The starting design is a 66-residue minibinder that rests its first helix, the following loop and its second strand against a loop-rich surface of archaemetzincin from Candidatus Jordarchaeia archaeon.

Target sequence: MKPSIVLVTIGEIKGNLLERLREELSVIFYPLRVEISGTLPIPKEAYNFSRQQYNSSHFLEALKIYTTDKNSKILGITPVDLYTKGLNFIFGQATLEGNVCVISVHRLKPEFYGQAKDEKIFIERCTKEAVHELGHTFFLNHCPNPRCVMHFSNHILDTDRKSKNFCEKCQSKITEKIKSLEV

Starting binder: MKKIKVKYPNEESAEKVFIEINKNSPEFGQIEIIEEEDLIAAFLVRDDRYEKLLEILKKYGAEILE

Predicted starting complex, target first:
């Protein structure tokens, strides 16, 4: 079996975001194939009424049903606002097992920040967050270089400042990890 | 990073603080919640967001403990 990145929506994702992500990720993670697979319902049990947010752990658990291949990476994409224990929100999260991650596009929309709708900015932000979480599934840690996609973003301005690409050091690591999947 | 520890007067105040941070104040970014029990909460926040978090906590009646 050849290694791949599998895109799974959790809830409804409108427009052409998935196809744009497939195209962008195919370039960044070459020679891995990127596939759009299916849609899962938003797990109702994840909702926290007092926070008006969804706990990401249920999303990560739901995505595990898509992995029967240890060489494939699963990226969930959801429109709802996520949190994890200990944080007021997250843009995304990867599992400790290293094969499953999820991103929320909720706070990546310019509208969330009181700005006009802007599809180009939105797709750029989603690409950066997707690459960041997928990097974690290849066991990459956060990078101190603020222009590297692996730099930690705790604010949307951090995301806007960094590149969608890995810096030279992180790129070397990801290339090595991808080669090890083909062996 | 700076730590703030507070006691809320009730659960409604705690909920209003979270809504203010998460919905009404997008400039905040992430805040680490390092303790949360019995109306007591502790936060680890960047230095440049410390004063704004204090303002929100006091607005909803939270008592500063540390």
């Amino acid at each position: 079996m050849k290694p791949s990145i599998v895109l799974v929506t959790i809830g409804e994702i409108k427009g052409n975001l998935l196809e744009r992500l497939r195209e962008e990720l195919s370039v960044i993670f070459y020679p891995l194939r990127v596939e759009i697979s299916g849609t899962l319902p938003i797990p109702k049990e994840a909702y926290n009424f007092s926070r008006q947010q969804y706990n990401s752990s249920h999303f990560l658990e739901a995505l595990k049903i898509y992995t029967t291949d240890k060489n494939s990476k699963i990226l969930g994409i959801t429109p709802v606002d996520l949190y994890t224990k200990g944080l007021n929100f997250i843009f995304g999260q990867a599992t400790l097992e290293g094969n499953v991650c999820v991103i929320s596009v909720h706070r990546l929309k310019p509208e969330f920040y009181g700005q006009a709708k802007d599809e180009k900015i939105f797709i750029e932000r989603c690409t950066k967050e997707a690459v960041h979480e997928l990097g974690h599934t290849f066991f990459l840690n956060h990078c101190p270089n603020p222009r590297c996609v692996m730099h930690f973003s705790n604010h949307i301005l951090d995301t806007d400042r960094k590149s969608k690409n890995f810096c030279e050091k992180c790129q070397s690591k990801i290339t090595e990890k991808i080669k090890s999947l083909e062996v | 990073m700076k730590k703030i520890k507070v006691k809320y007067p009730n659960e409604e105040s705690a909920e209003k603080v979270f809504i203010e941070i998460n919905k009404n104040s997008p400039e905040f970014g992430q805040i680490e919640i390092i303790e949360e029990e019995d109306l007591i909460a502790a936060f680890l926040v960047r230095d440049d967001r410390y004063e704004k978090l204090l303002e929100i906590l006091k607005k909803y009646g939270a008592e500063i403990l540390e």

Along the helix, binder E15, I19 and P26 lie against target S50, Q52 and Y113, respectively. Further on, binder Q30, I31 and I33 form backbone-to-backbone hydrogen bonds with target N154, N88 and G86. None of these binders has been made or assayed, so all structures and binding effects are predictions. Each candidate is built from, and compared with, the working design, meaning the best one so far.

The first candidate is K3->E + G29->A + I33->P. Binder K3 has no lasting target contact, while the backbones of G29 and I33 hydrogen-bond to target N88 and G86, respectively. Predicted affinity is lower than the working design's, and no reliable pose emerges. Proline lacks a backbone NH and may disrupt the pairing with target G86, though the other mutations could contribute.

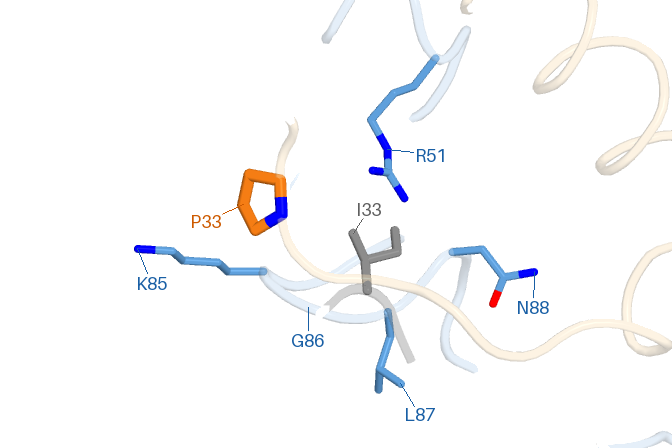
I33->P overlaid on the earlier pose, with the old side chain gray, the new one orange and target residues, including G86 and N88, blue. Here and below, any dashes link polar atoms that lie close in one sampled model; only those that persist from model to model count as bonds in the text.

Consider I21->V + R46->K. Binder I21 grazes target N88, and binder R46 hydrogen-bonds to target N154. Computed affinity is sharply lowered, and the binder's placement becomes uncertain. Lysine may fail to reproduce arginine's reach and bonding geometry, but its effect cannot be separated from the valine's.

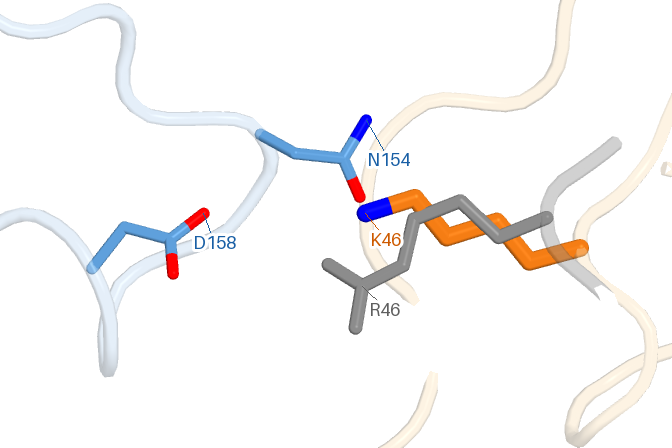
R46->K beside target N154 and D158.

N22->S + F28->D + R49->H replaces an asparagine that hydrogen-bonds to target Q53, N88 and, through its backbone, R107. Binder F28 and R49 only brush target H155. Predicted binding deteriorates greatly, with no dependable pose. Serine may be too short for the asparagine's network, and aspartate may disturb packing around binder position 28.

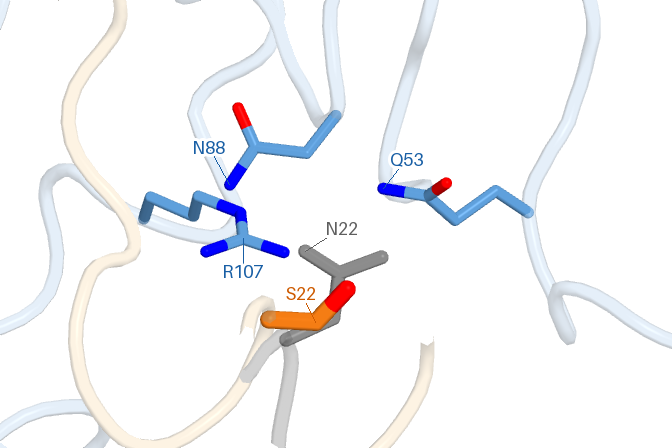
N22->S overlaid on the earlier pose, with target Q53, N88 and R107.

In I33->V + D38->G + R46->K, the original isoleucine pairs with target G86, the aspartate has no stable contact, and the arginine bonds to target N154. This candidate is expected to rank far below the working design as a binder. No trustworthy pose is available to explain why, although R46->K recurs from an earlier large loss.

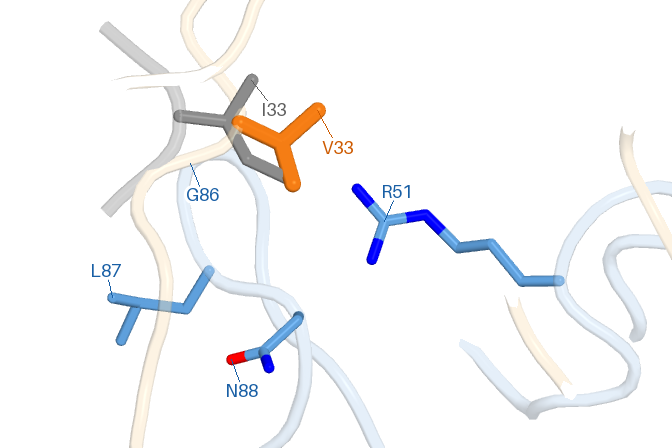
I33->V among target R51, G86, L87 and N88.

N22->H + F28->N + I31->L alters the asparagine bonded to target Q53 and N88, the phenylalanine near target H155, and the isoleucine whose backbone pairs with target N88. The target is predicted to be engaged far worse. The binding geometry is unresolved, but this result again suggests that binder N22, F28 or both matter.

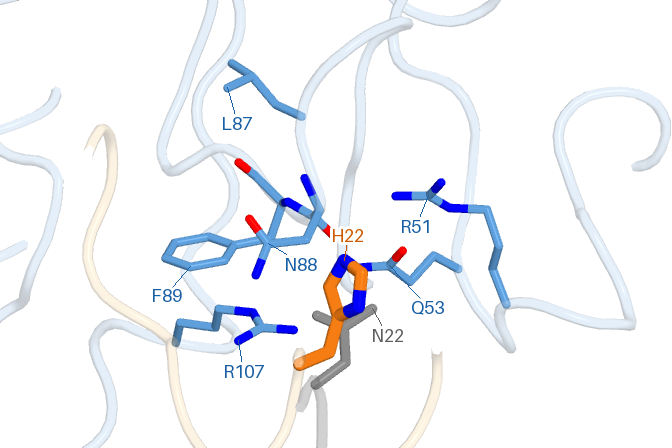
N22->H overlaid on the earlier pose, near target Q53, N88 and R107.

P26->R + E27->S + F28->Q rewrites the end of the helix, where binder P26 rests on target Y113, and E27 bonds through its backbone to target H155, which F28 skims. Modelled affinity is much lower, and the binder has no well-defined placement. Exchanging hydrophobic residues for polar ones may unsettle the turn into the binding loop.

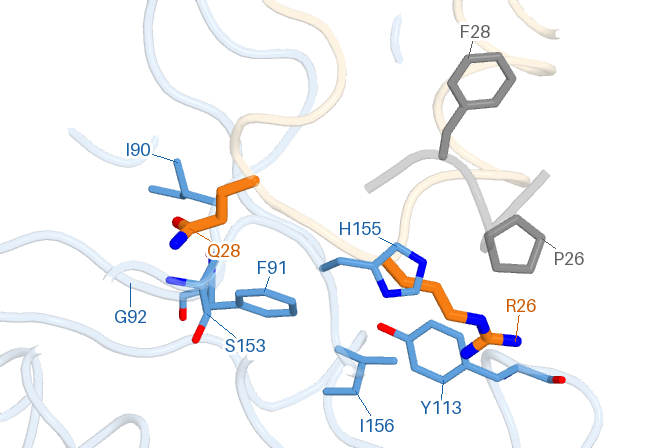
F28->Q and P26->R overlaid on the earlier pose, near target Y113, H155 and I156.

Take K23->Q + E27->S + E32->I. Binder K23 lightly touches target Q52, the E27 backbone bonds to target H155, and E32 grazes target G86 and L87. Predicted affinity is lowered. Binder Q23 gains a hydrogen bond to target Q52, but S27 loses the backbone bond and I32 remains peripheral. The new bond apparently does not repay the other changes.

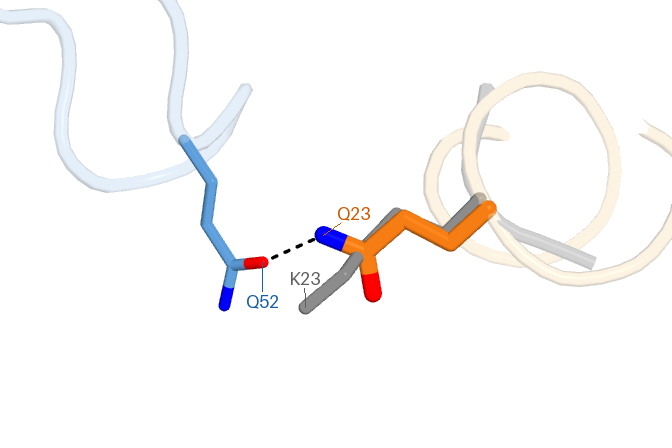
K23->Q beside target Q52.

E27->S + G29->M + E32->I changes residues whose backbones bond to target H155 and N88, plus the glutamate bordering target G86 and L87. Computed binding deteriorates severely, leaving no credible pose. The preceding candidate keeps a pose with the same serine and isoleucine, which suggests that the loop needs glycine's small size or backbone freedom.

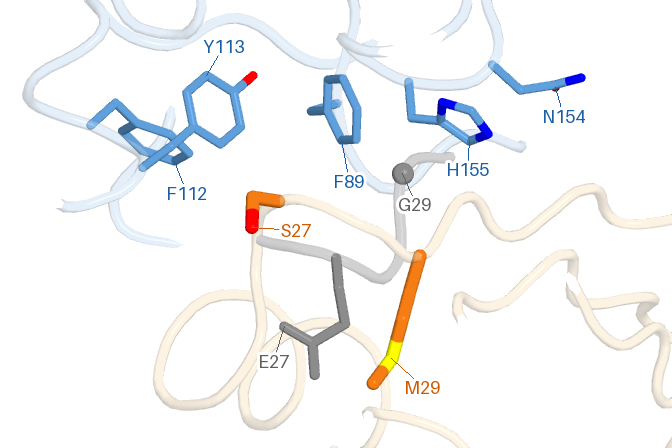
G29->M and E27->S near target F89, Y113, N154 and H155.

P26->L + I33->V replaces the proline lying on target Y113 and the isoleucine paired with target G86. This candidate is predicted to rank above the working design as a binder, and both mutations are carried forward. Binder L26 now meets target L157, while V33 keeps the backbone pairing and leans on target N88. Elsewhere, binder Q30 shifts its packing from target N154 to F152 while adding a backbone bond to N154, and binder E36 forms a salt bridge with target R51. The hydrophobic leucine pairing may help seat the interface, but neither mutation is tested alone.

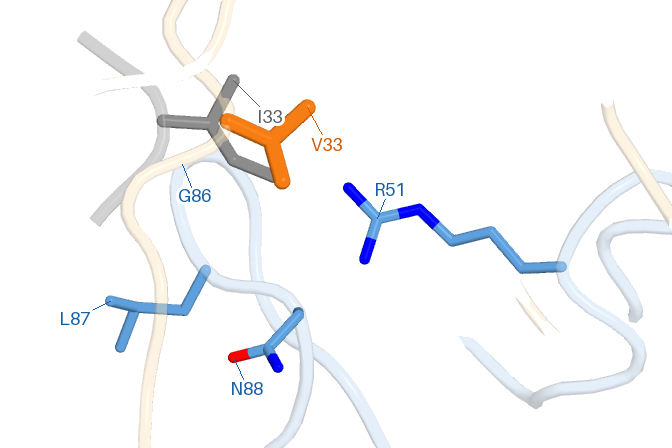
I33->V with target R51, G86, L87 and N88.

I21->L + N22->E changes an isoleucine at the fringe of target N88 and an asparagine that now hydrogen-bonds to target R107. Modelled engagement is far worse, and no convincing pose remains. Although glutamate could attract the arginine, it lacks asparagine's side-chain hydrogen-bond donor and may be repelled by nearby target D81.

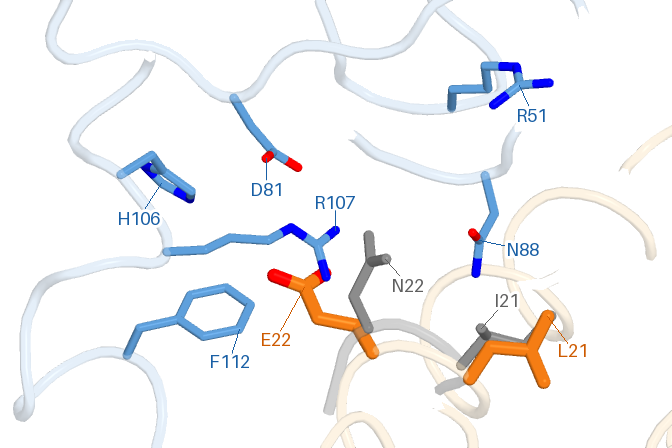
N22->E and I21->L near target D81, N88 and R107.

In E15->F + R46->K, the original glutamate lies against target F49 and S50, and the arginine by now only skims target N154. Predicted affinity is much lower. Binder F15 contacts target S50 and Q52, while K46 stays marginal. These modest contact changes do not explain so large a loss.

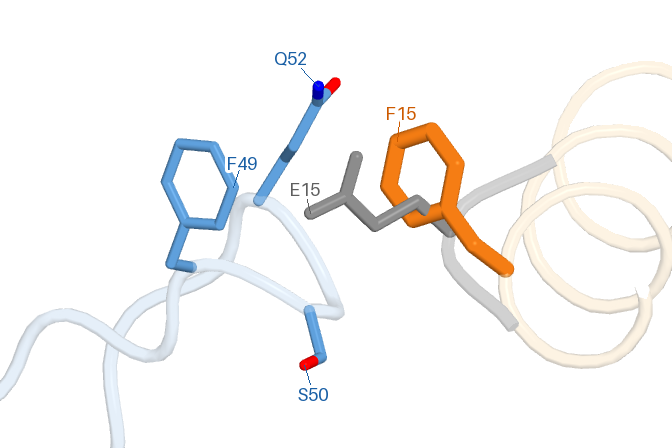
E15->F beside target F49, S50 and Q52.

Consider S25->Y + F28->Q + V33->T. Binder S25 bonds to target R107 and rests on F112, binder F28 brushes target N154, and V33 pairs with target G86. Computed affinity is lowered. The pose shifts, with the Y25 backbone bonding to target N88 and Q28 engaging target F89, S153 and N154. However, those bonds to target R107 and G86 disappear, as do binder L26's packing on target L157 and Q30's bond to target F89. The new arrangement seems a poor trade.

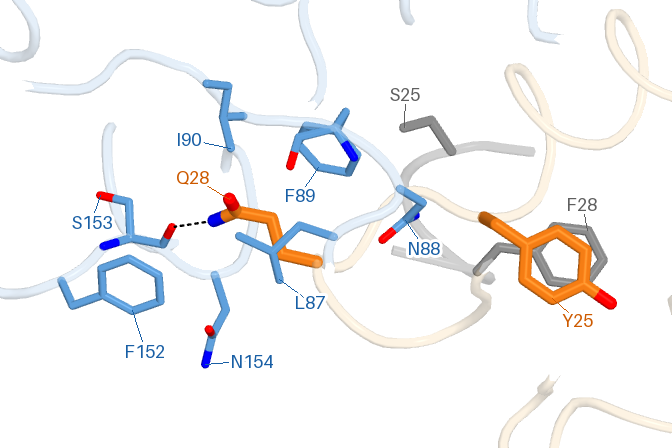
F28->Q and S25->Y near target N88, F89, S153 and N154, with the old binder overlaid on the new pose.

A14->S + I19->A + I31->L involves an alanine just reaching target S50, an isoleucine against target Q52, and another paired with target N88. Predicted binding improves, and this becomes the working design. Binder S14 hydrogen-bonds to target S50, A19 has no persistent contact, and L31 preserves the interactions with target N88. The added hydroxyl plausibly suits this polar loop, though its share of the gain is unknown.

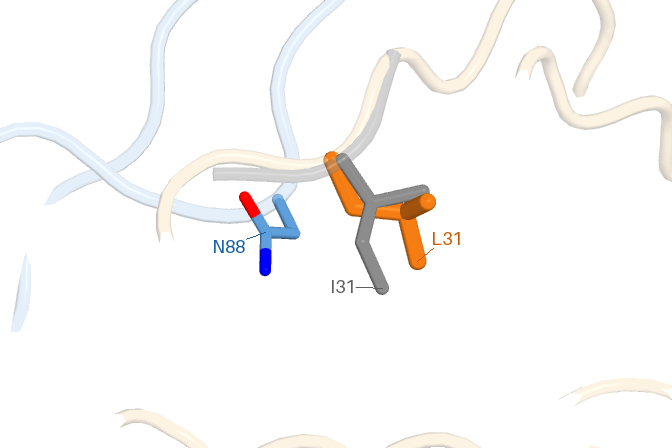
I31->L against target N88.

E15->L + N22->Y replaces the glutamate resting on target S50 and the asparagine bonded to target R107. The candidate is expected to rank below the working design as a binder. Binder L15 touches target S50 and Q52, while Y22 bonds to target H106 and lies against R107 and F112. Added packing may not compensate for the lost hydrogen bond to the arginine.

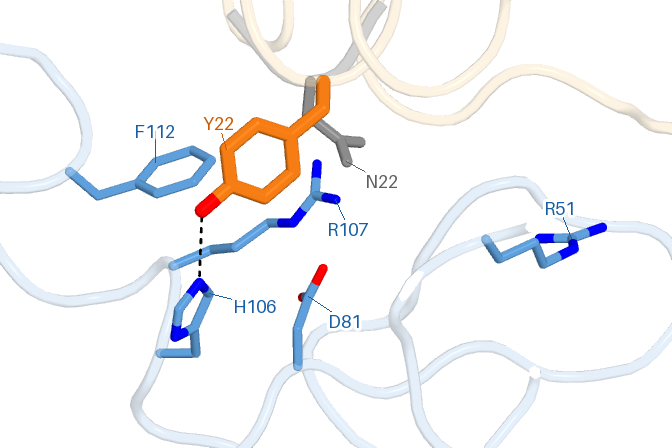
N22->Y among target H106, R107 and F112.

In L31->F + D38->E + K52->L, binder L31 bonds to and lies against target N88, whereas binder D38 and K52 have no consistent target contact. The target is predicted to be engaged better, and all three mutations are kept. Binder F31 retains the same interactions, and E38 and L52 remain outside the interface. The binder E15 backbone gains a bond to target Q52, and F18 settles against target S50. The benefit may therefore be indirect, through a small adjustment of the helix.

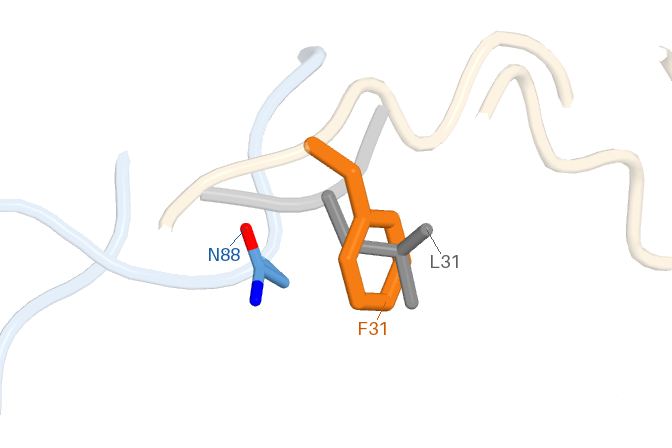
L31->F against target N88.

E15->L + Q30->K + E36->M changes three polar binder residues. E15 contacts target S50 and Q52, Q30 nestles among target L87, F89 and F152 while bonding to the F89 backbone, and E36 forms the salt bridge with target R51. Predicted affinity is far lower. Binder L15 adds contact with target F49, K30 bonds to the backbone of target S153 instead of F89, and M36 touches target R51 without pairing its charge. Binder S14 loses its bond to target S50, and F18 its packing there. The lost polar interactions probably outweigh the new packing.

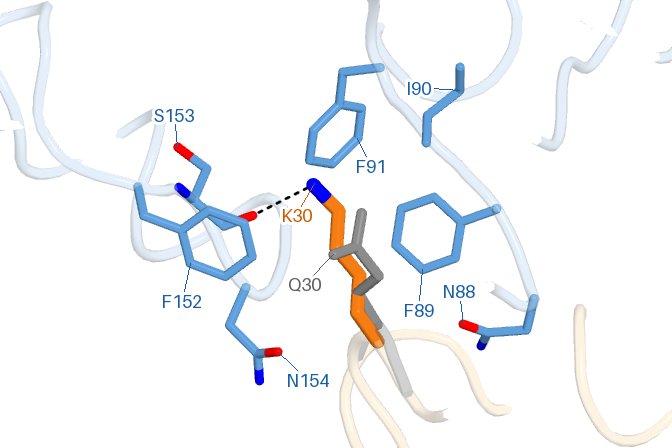
Q30->K among target F89, F91, F152, S153 and N154.

The best design overall carries A14->S + I19->A + P26->L + I31->F + I33->V + D38->E + K52->L. It is predicted to bind far better than the start, with a confidently modelled interface.

Final binder: MKKIKVKYPNEESSEKVFAEINKNSLEFGQFEVIEEEELIAAFLVRDDRYELLLEILKKYGAEILE

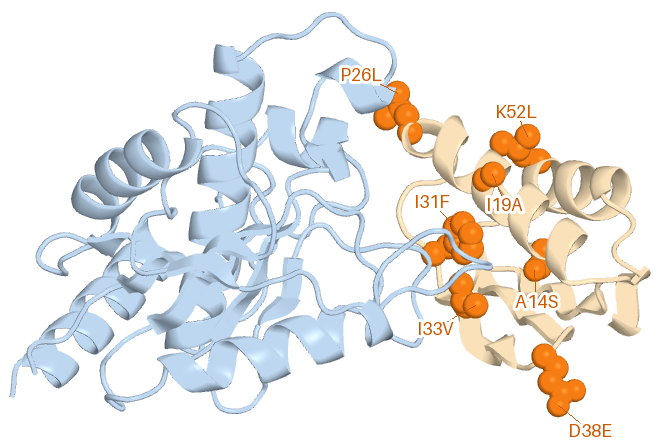
The final complex, with the target pale blue, the binder pale orange and side chains that differ from the start as orange spheres.

For this target, the predictions favor a binder loop and strand that pair backbone to backbone with target G86, N88 and N154. That segment does best with glycine at 29, glutamine at 30 to reach the target F89 backbone, a large hydrophobic residue such as phenylalanine at 31, and valine at 33. Glutamate at binder position 36 complements target R51. On the helix, the favored arrangement has binder S14, E15 and F18 around target S50, compact polar N22 and S25 bonding to target R107, and hydrophobic L26 against target L157.

The predictions disfavor candidates that replace binder N22, G29 or R46, put hydrophobic residues at 15 or polar ones at 28, or introduce proline or threonine at 33. Because every candidate combines mutations, these positional preferences remain inferences. The predicted gains all preserve the backbone pairing and add contacts around it, whereas extra packing obtained at the expense of established polar bonds tends to fare worse.